Antibody variants against an Xcc1710-like domain-containing protein

The antibody Fv covered a largely helical surface, with adjoining loops, on an Xcc1710-like domain-containing protein from Pseudomonadota. Alanine, valine and leucine side chains lay there among acidic residues. All structures and binding effects described here were computed rather than measured.

Target sequence: MKLHLHSDAGQPLFTGYGADHVLINDRRYESGLLLTPAGVEPAPWADARFETLVAAHFEWIAGHDLDILLFGTGTRLRFPHPALTRALVEARIGLEVMDIGALCRTYNILAGEGRQVGAAVLIEAG

Starting design: VH: QVQLVQSGAEVKKPGASVKVSCKAFGYTFTKYPMHWVRQAPGQGLEWVGWINPSKGLTNYAQKFQGRVTMTRDTSISTAYMELSRLRSDDTAVYYCARLDVSRPRLDIWGQGTMVTVSS VL: DIQMTQSPSSVSASVGDRVTIACRASESVIIFANWYQQRPGKAPQLLIYAASNLQSGVPSRFSGSGSGTDFTLTINSLQPEDFATYYCQQLYTSPLTFGGGTKLEIK

Modelled complex:
């Protein structure tokens, strides 16, 4: 799926997605990552599946300067066990869980509004 | 080359506080959470808590909530654990250990700091 | 909290023996069980992470297996330096929790 957006050169945005990748400023990424207004970061969940997420992944996210985290669970909506995400609550980071398509669209809207938003992208190997 | 070096042994009276330091070498201190684990003489390992050095976010075991404070100084790559209102059963070796979040594991441990609480 | 129950608490064995140590979690930790070796007077050292992955520099006579709630550390052909205490540990959720330890003694 391609996203038709006009992006400014100084702000990374999702420009497409599929089952095994995302496009950010037309660059292809095939492993899990974190996107913030500062750019793309390699994620500790790069090779994880949803079932192999651990609390340490969310504790790592909680160390970032974010107001909102959008957590993409891939091609279908799945909800992390609440015990995994406690660190986000303690860091006062709002959590929204969604599929990859909703993630890409929602991130682009919130980042375009100047929000301190992060998109945690899960890309599961088949 | 990667290592954690802790402060020296401490002897304290009940009711006092102790602050243990853990200095990191050979890696980017702010990229890895720091965990604290203690071991009473002849006993097993007990998790105390963690600090994320980037923002200073902490999480403590319920047993230590209200008595432990974890801090860090990123300018000298050093983590600290302070335990207050010490009791004799706080006598233990206190370890810092680095968490590699990508392959969840405590892969590098400090040498340990013996804290003895006696009247 | 996820409790880790380790057995046996001690084992007496000879150089060359094969030893198996068990660890049971009170609820599933998927594959996120780690094993540590602690020699007397020393800090713990990581042996196995994510149930079965050998830490760099650890001899191949160490192996781990299991998933869910049941995990095993196996030491094939014991060497003199293997006489130590071994701990399992879950790293699925906070608080991190350790097994009670298994002391491996020379016979």
């Amino acid at each position: 799926m391609k996203l038709h957006l006009h992006s400014d050169a100084g702000q990374p945005l999702f420009t497409g997605y599929g089952a095994d990748h995302v496009l950010i400023n037309d660059r292809r990424y095939e492993s899990g990552l974190l996107l913030t207004p500062a750019g793309v970061e390699p994620a500790p969940w790069a090779d994880a599946r949803f079932e192999t997420l651990v609390a340490a992944h969310f504790e790592w996210i909680a160390g970032h300067d974010l107001d909102i985290l959008l957590f993409g669970t891939g091609t279908r909506l799945r909800f992390p066990h609440p015990a995994l995400t406690r660190a986000l609550v303690e860091a006062r980071i709002g959590l929204e869980v969604m599929d990859i398509g909703a993630l890409c669209r929602t991130y682009n809207i919130l980042a375009g509004e100047g929000r301190q938003v992060g998109a945690a992208v899960l890309i599961e190997a088949g | 080359q990667v290592q954690l070096v802790q402060s020296g042994a401490e002897v304290k009276k009940p009711g006092a506080s102790v602050k243990v330091s853990c200095k990191a070498f050979g890696y980017t201190f702010t990229k890895y959470p720091m965990h604290w684990v203690r071991q009473a003489p002849g006993q097993g390992l007990e998790w105390v808590g963690w600090i994320n050095p980037s923002k200073g976010l902490t999480n403590y075991a319920q047993k230590f909530q209200g008595r432990v404070t974890m801090t860090r100084d990123t300018s000298i790559s050093t983590a600290y654990m302070e335990l207050s209102r010490l009791r004799s059963d706080d006598t233990a070796v206190y370890y810092c250990a680095r968490l590699d979040v990508s392959r969840p594991r405590l892969d590098i441990w400090g040498q340990g700091t013996m804290v003895t609480v006696s009247s | 909290d996820i409790q880790m129950t380790q057995s046996p608490s001690s084992v007496s064995a000879s150089v060359g023996d094969r030893v198996t140590i068990a660890c049971r979690a009170s609820e599933s930790v998927i594959i996120f069980a780690n094993w540590y070796q602690q020699r007397p007077g020393k800090a713990p050292q990581l042996l196995i992470y994510a149930a079965s992955n050998l830490q760099s520099g650890v001899p191949s006579r160490f192996s781990g297996s299991g998933s869910g709630t049941d995990f095993t550390l196996t030491i094939n052909s014991l060497q003199p330096e293997d006489f130590a205490t071994y701990y399992c540990q879950q790293l699925y959720t906070s608080p991190l929790t350790f097994g009670g330890g298994t002391k491996l003694e020379i016979k």

Numbering runs sequentially along each chain, not by an antibody scheme.

The first mutant had valine in place of heavy-chain Ser102, a CDR-H3 residue that rested against target Pro44. Once this mutation was made, the antibody was predicted to grip far more loosely than the starting design. It could not be placed reliably on the target, so no contacts explained the loss, and serine stayed.

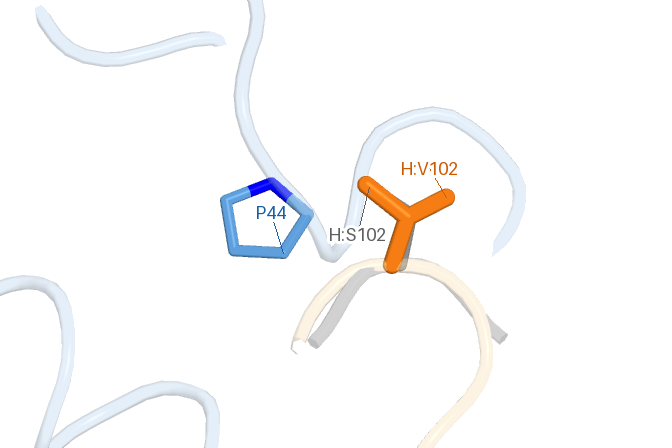
Valine (orange) in place of heavy-chain Ser102 (gray), with target Pro44 (blue). Dashes in these pictures mark polar contacts in a single prediction; some don't hold up in repeat predictions, and the text doesn't count them.

The next mutant combined phenylalanine in place of heavy-chain Leu57, methionine in place of heavy-chain Ser102 and phenylalanine in place of heavy-chain Pro104. The leucine, in CDR-H2, had touched target Ala62 and Ala91, the serine target Pro44, and the proline target Val54. Predicted affinity stood far below that of the start. No dependable binding mode emerged, and the set was dropped. Added bulk may have spoiled the fit, but no single mutation could be blamed.

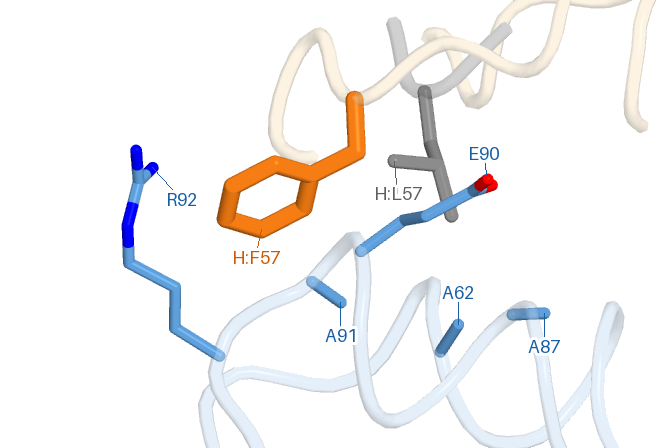
Phenylalanine in place of heavy-chain Leu57, with target Ala62, Ala87, Glu90, Ala91 and Arg92.

Valine in place of light-chain Thr93 changed a CDR-L3 residue that only grazed target Ala55, Ala83 and Leu84. The prediction marked this as probably a better binder, and it became the best design so far. The valine settled against target Ala83, and heavy-chain Lys55 gained contact with target Asp65. Exchanging a hydroxyl for a methyl likely suited the nonpolar patch.

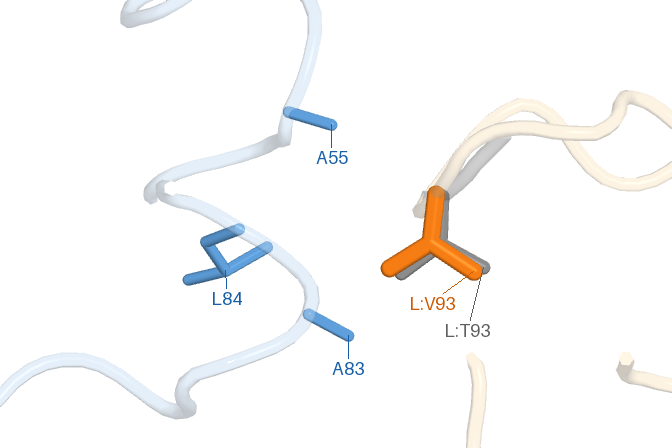
Valine in place of light-chain Thr93, with target Ala55, Ala83 and Leu84.

Onto that design went lysine in place of heavy-chain Leu99, histidine in place of light-chain Phe32 and alanine in place of light-chain Tyr92. The leucine had brushed target Ala56, and the phenylalanine had covered target Thr52 and Val54. The tyrosine had lain against target Val54 and Leu84, its backbone hydrogen-bonded to that of target Ala55. Together the mutations greatly weakened predicted binding and were discarded. The complex could not be modelled with confidence. Lost aromatic packing and a new charge near nonpolar surface were both plausible causes.

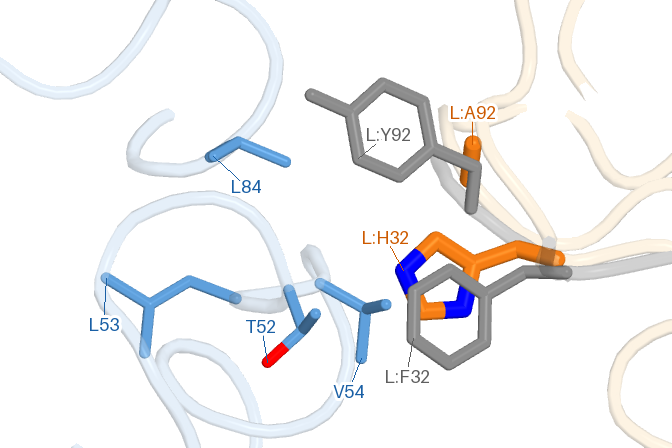
Alanine in place of light-chain Tyr92 and histidine in place of light-chain Phe32, laid onto the earlier design's pose, with target Thr52, Leu53, Val54 and Leu84.

Threonine in place of light-chain Ser94 altered a CDR-L3 residue that hydrogen-bonded to target Glu59. For this mutant, computed binding was lower than for the best design so far, and serine stayed. Threonine only skimmed target Ala55 and Glu59, without that bond, while some heavy-chain contacts shifted. Its extra methyl may have hindered the hydroxyl's approach in this setting.

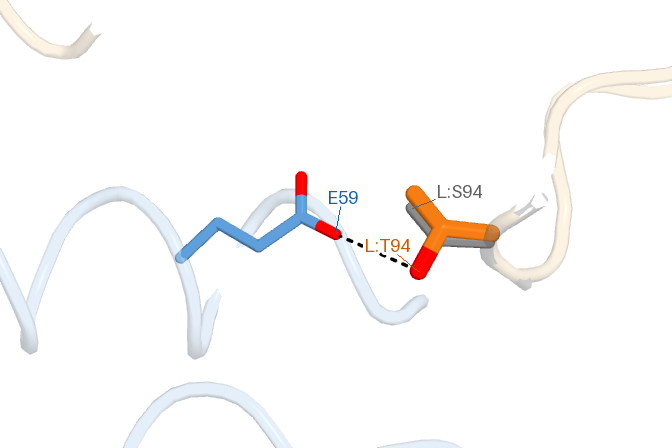
Threonine in place of light-chain Ser94, with target Glu59.

Next came arginine in place of heavy-chain Leu57, which lay against target Ala62 and Ala91. With this mutation, the antibody was expected to hold the target more loosely than the best design so far, so it was not kept. Arginine retained both contacts and hydrogen-bonded to the backbone of target Ala62 and His64. Other contacts formed too, but CDR-H3 lost packing against target Pro44 and His57, and light-chain Ser94 lost its bond. A long, charged side chain probably suited these alanines poorly.

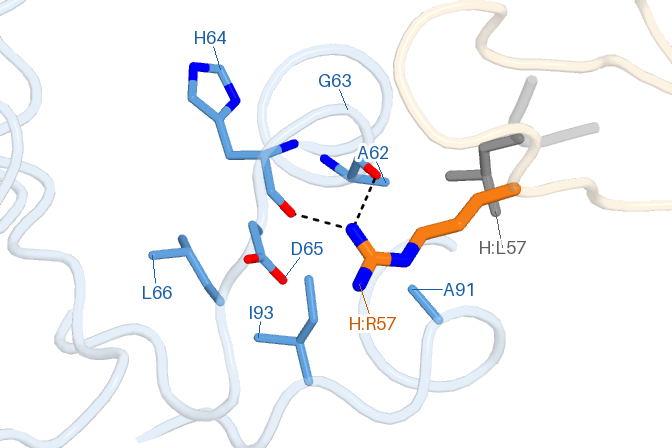
Arginine in place of heavy-chain Leu57, with target Ala62 through Leu66, Ala91 and Ile93.

Another mutant had lysine in place of heavy-chain Trp50, leucine in place of light-chain Tyr92 and tyrosine in place of light-chain Pro95. The tryptophan had pressed against target Glu59 and hydrogen-bonded to it, the original tyrosine had engaged target Val54, Ala55 and Leu84, and the proline had made no lasting contact. Modelled affinity fell far below that of the best design so far, and the set was dropped. No trustworthy complex was obtained. Removing aromatic rings may have been costly, though the mutations were not separated.

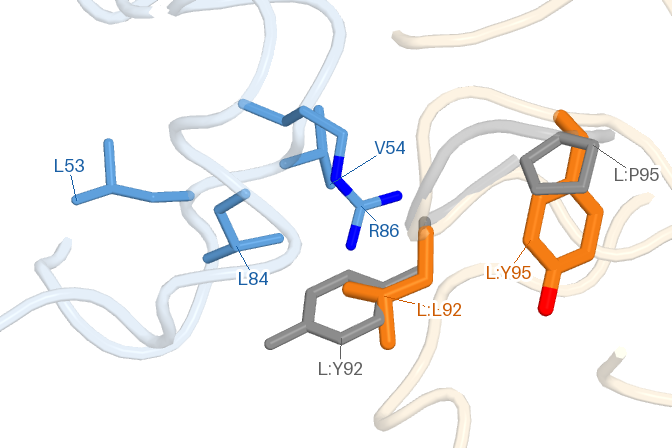
Leucine in place of light-chain Tyr92 and tyrosine in place of light-chain Pro95, with target Leu53, Val54, Leu84 and Arg86.

Valine in place of heavy-chain Leu57 shortened the side chain facing target Ala62 and Ala91. By prediction this was probably a far better binder, and it became the best design so far. Valine touched both alanines and target Glu90 as well. Heavy-chain Trp50 reached target Ala87, while target Glu59 gained packing from heavy-chain Pro33 and a hydrogen bond from heavy-chain His35. Light-chain Ser94 lost its bond, and heavy-chain Val101 left target His57. The compact side chain likely let the neighbouring heavy-chain surface sit closer.

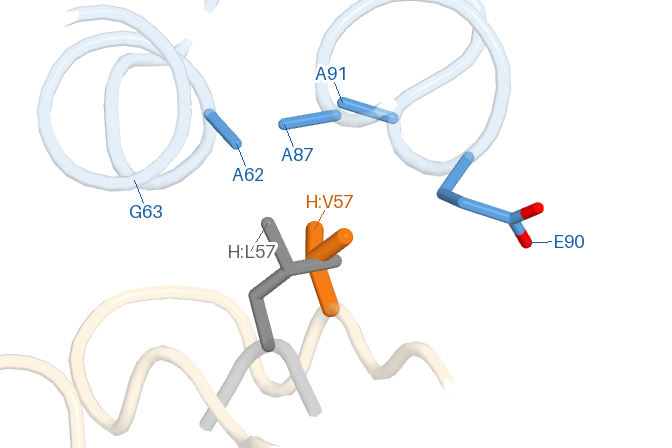
Valine in place of heavy-chain Leu57, with target Ala62, Gly63, Ala87, Glu90 and Ala91.

Tryptophan in place of light-chain Tyr92 enlarged the ring lying on target Val54 and Leu84. It had essentially no effect on predicted binding, and tyrosine stayed. Tryptophan kept those contacts and the backbone bond to target Ala55, added contact with target His81, and hydrogen-bonded to the backbone of target Leu53. Either aromatic residue apparently supplied what mattered.

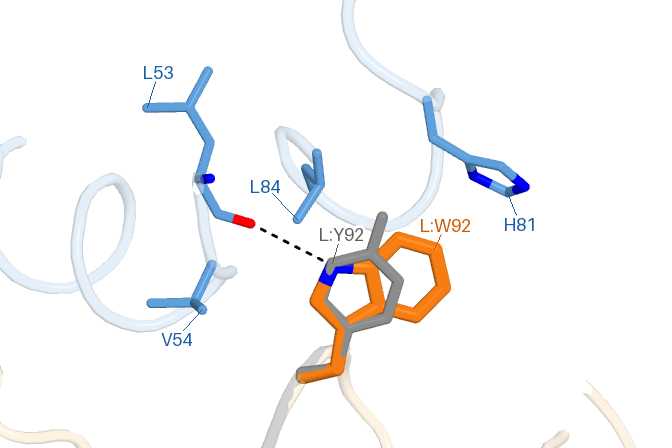
Tryptophan in place of light-chain Tyr92, with target Leu53, Val54, His81 and Leu84.

Isoleucine in place of heavy-chain Pro33 changed a CDR-H1 residue resting on target Glu59. For this mutant, computed binding was steady, and the best design so far stood. Isoleucine touched the same glutamate, and gains and losses elsewhere may have cancelled out.

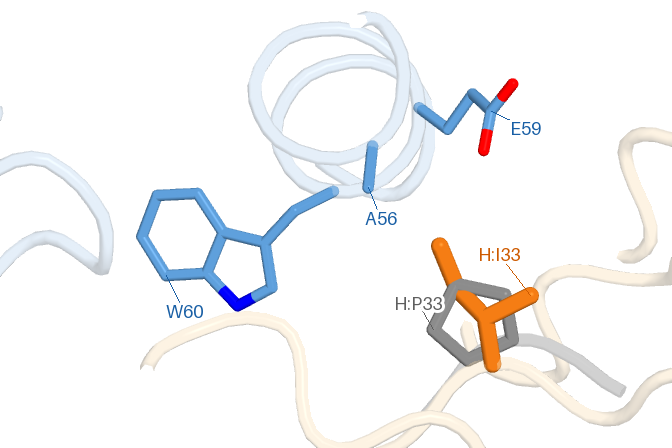
Isoleucine in place of heavy-chain Pro33, with target Ala56, Glu59 and Trp60.

Isoleucine in place of heavy-chain Pro33 was then combined with valine in place of heavy-chain Pro104 and proline in place of light-chain Ser94. The original prolines had touched target Glu59 and Val54 respectively, while the serine by then only grazed target Ala55 and Ala83. Once these mutations were made, the antibody was predicted to grip more tightly than the best design so far, and all three were carried forward. The heavy-chain positions kept their partners, and the new proline lightly touched target Ala55 and Glu59. Heavy-chain Val101 regained target His57 and light-chain Val93 met target Ala55, although other contacts were lost. Since isoleucine alone had been neutral, the gain probably involved one or both of the other mutations.

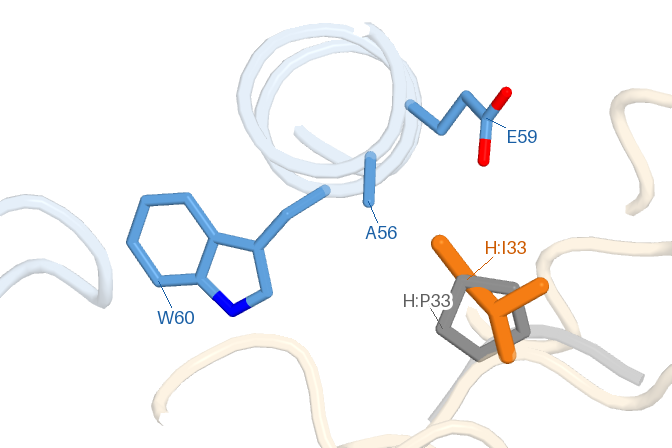
Isoleucine in place of heavy-chain Pro33 in the triple mutant, with target Ala56, Glu59 and Trp60.

Aspartate in place of heavy-chain Ser102 put a charge where serine now only brushed target Pro44. Predicted affinity stood level with that of the best design so far, which was retained. Aspartate made equally faint contact, suggesting that the position had become peripheral.

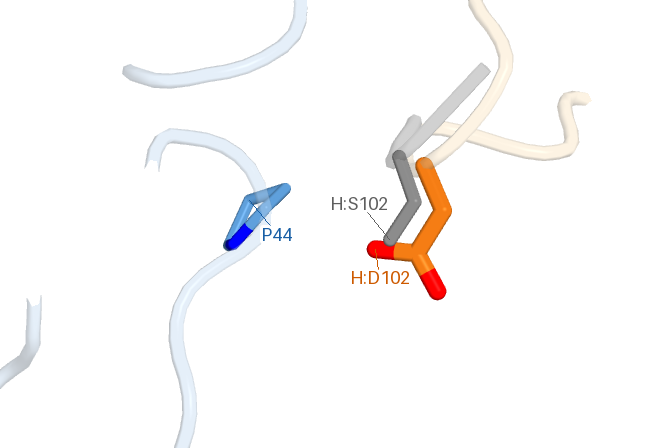
Aspartate in place of heavy-chain Ser102, with target Pro44.

Valine in place of heavy-chain Ser102, still at the fringe of target Pro44, was tried on this design too. The prediction was of a probably neutral change, and serine stayed. Valine packed against the proline without evident benefit. The same mutation had been very damaging in the starting design, so its effect seemed to depend on the rest of the interface.

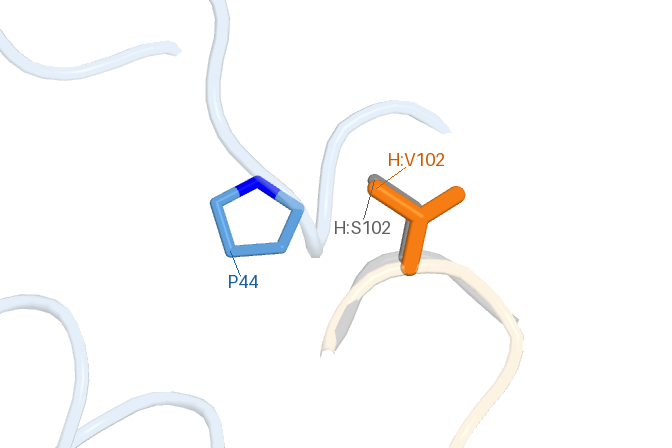
Valine in place of heavy-chain Ser102, with target Pro44.

Valine in place of heavy-chain Ile33 trimmed the side chain lying against target Glu59. It left modelled binding about the same, and isoleucine stayed. Valine kept the contact and heavy-chain Leu99 met target Ala56, so the extra carbon appeared dispensable.

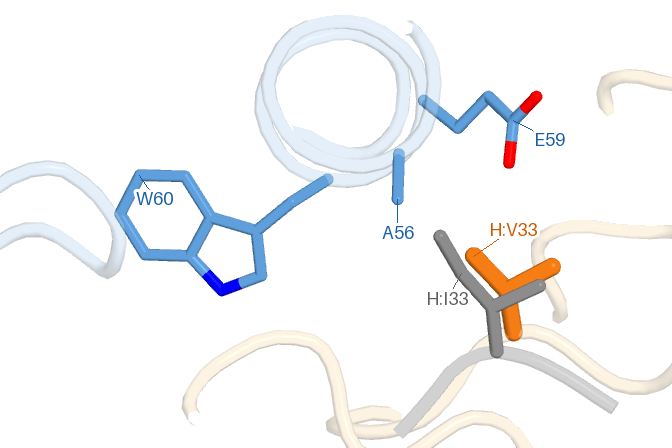
Valine in place of heavy-chain Ile33, with target Ala56, Glu59 and Trp60.

The best design overall carried heavy-chain Ile33, Val57 and Val104 with light-chain Val93 and Pro94. It was predicted to bind far better than the start, with a confidently modelled interface.

Final design: VH: QVQLVQSGAEVKKPGASVKVSCKAFGYTFTKYIMHWVRQAPGQGLEWVGWINPSKGVTNYAQKFQGRVTMTRDTSISTAYMELSRLRSDDTAVYYCARLDVSRVRLDIWGQGTMVTVSS VL: DIQMTQSPSSVSASVGDRVTIACRASESVIIFANWYQQRPGKAPQLLIYAASNLQSGVPSRFSGSGSGTDFTLTINSLQPEDFATYYCQQLYVPPLTFGGGTKLEIK

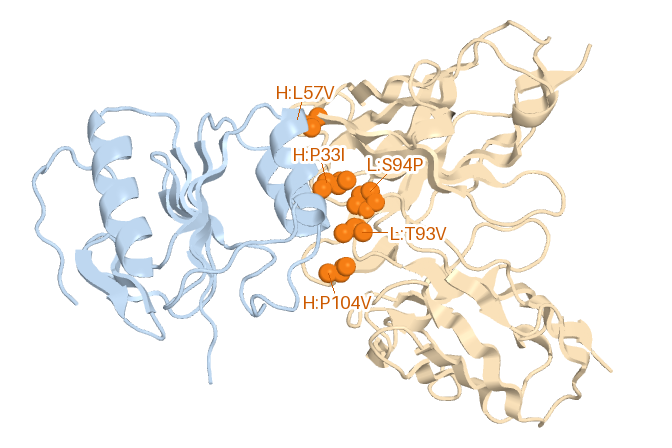
The final complex, with the target pale blue, the antibody pale orange and side chains that differ from the start as orange spheres.

The predictions favored compact nonpolar side chains against the target's alanines, most clearly heavy-chain Val57 at target Ala62 and Ala91, followed by light-chain Val93 at target Ala83. Target Val54 was covered by heavy-chain Val104, light-chain Phe32 and an aromatic residue at light-chain position 92. Target Glu59 took hydrogen bonds from heavy-chain Trp50 and, through its backbone, heavy-chain Asn52, with proline, isoleucine or valine tolerated alongside at heavy-chain position 33. Heavy-chain Ser54 and Lys55 bonded to the backbone of target Gly63 and His64, and heavy-chain Val101 lay among target Pro44, Ala56, His57 and Trp60, though these antibody positions were never varied. The predictions disfavored arginine at heavy-chain position 57, threonine at light-chain position 94, and combinations that removed interface aromatics or added several bulky residues at once.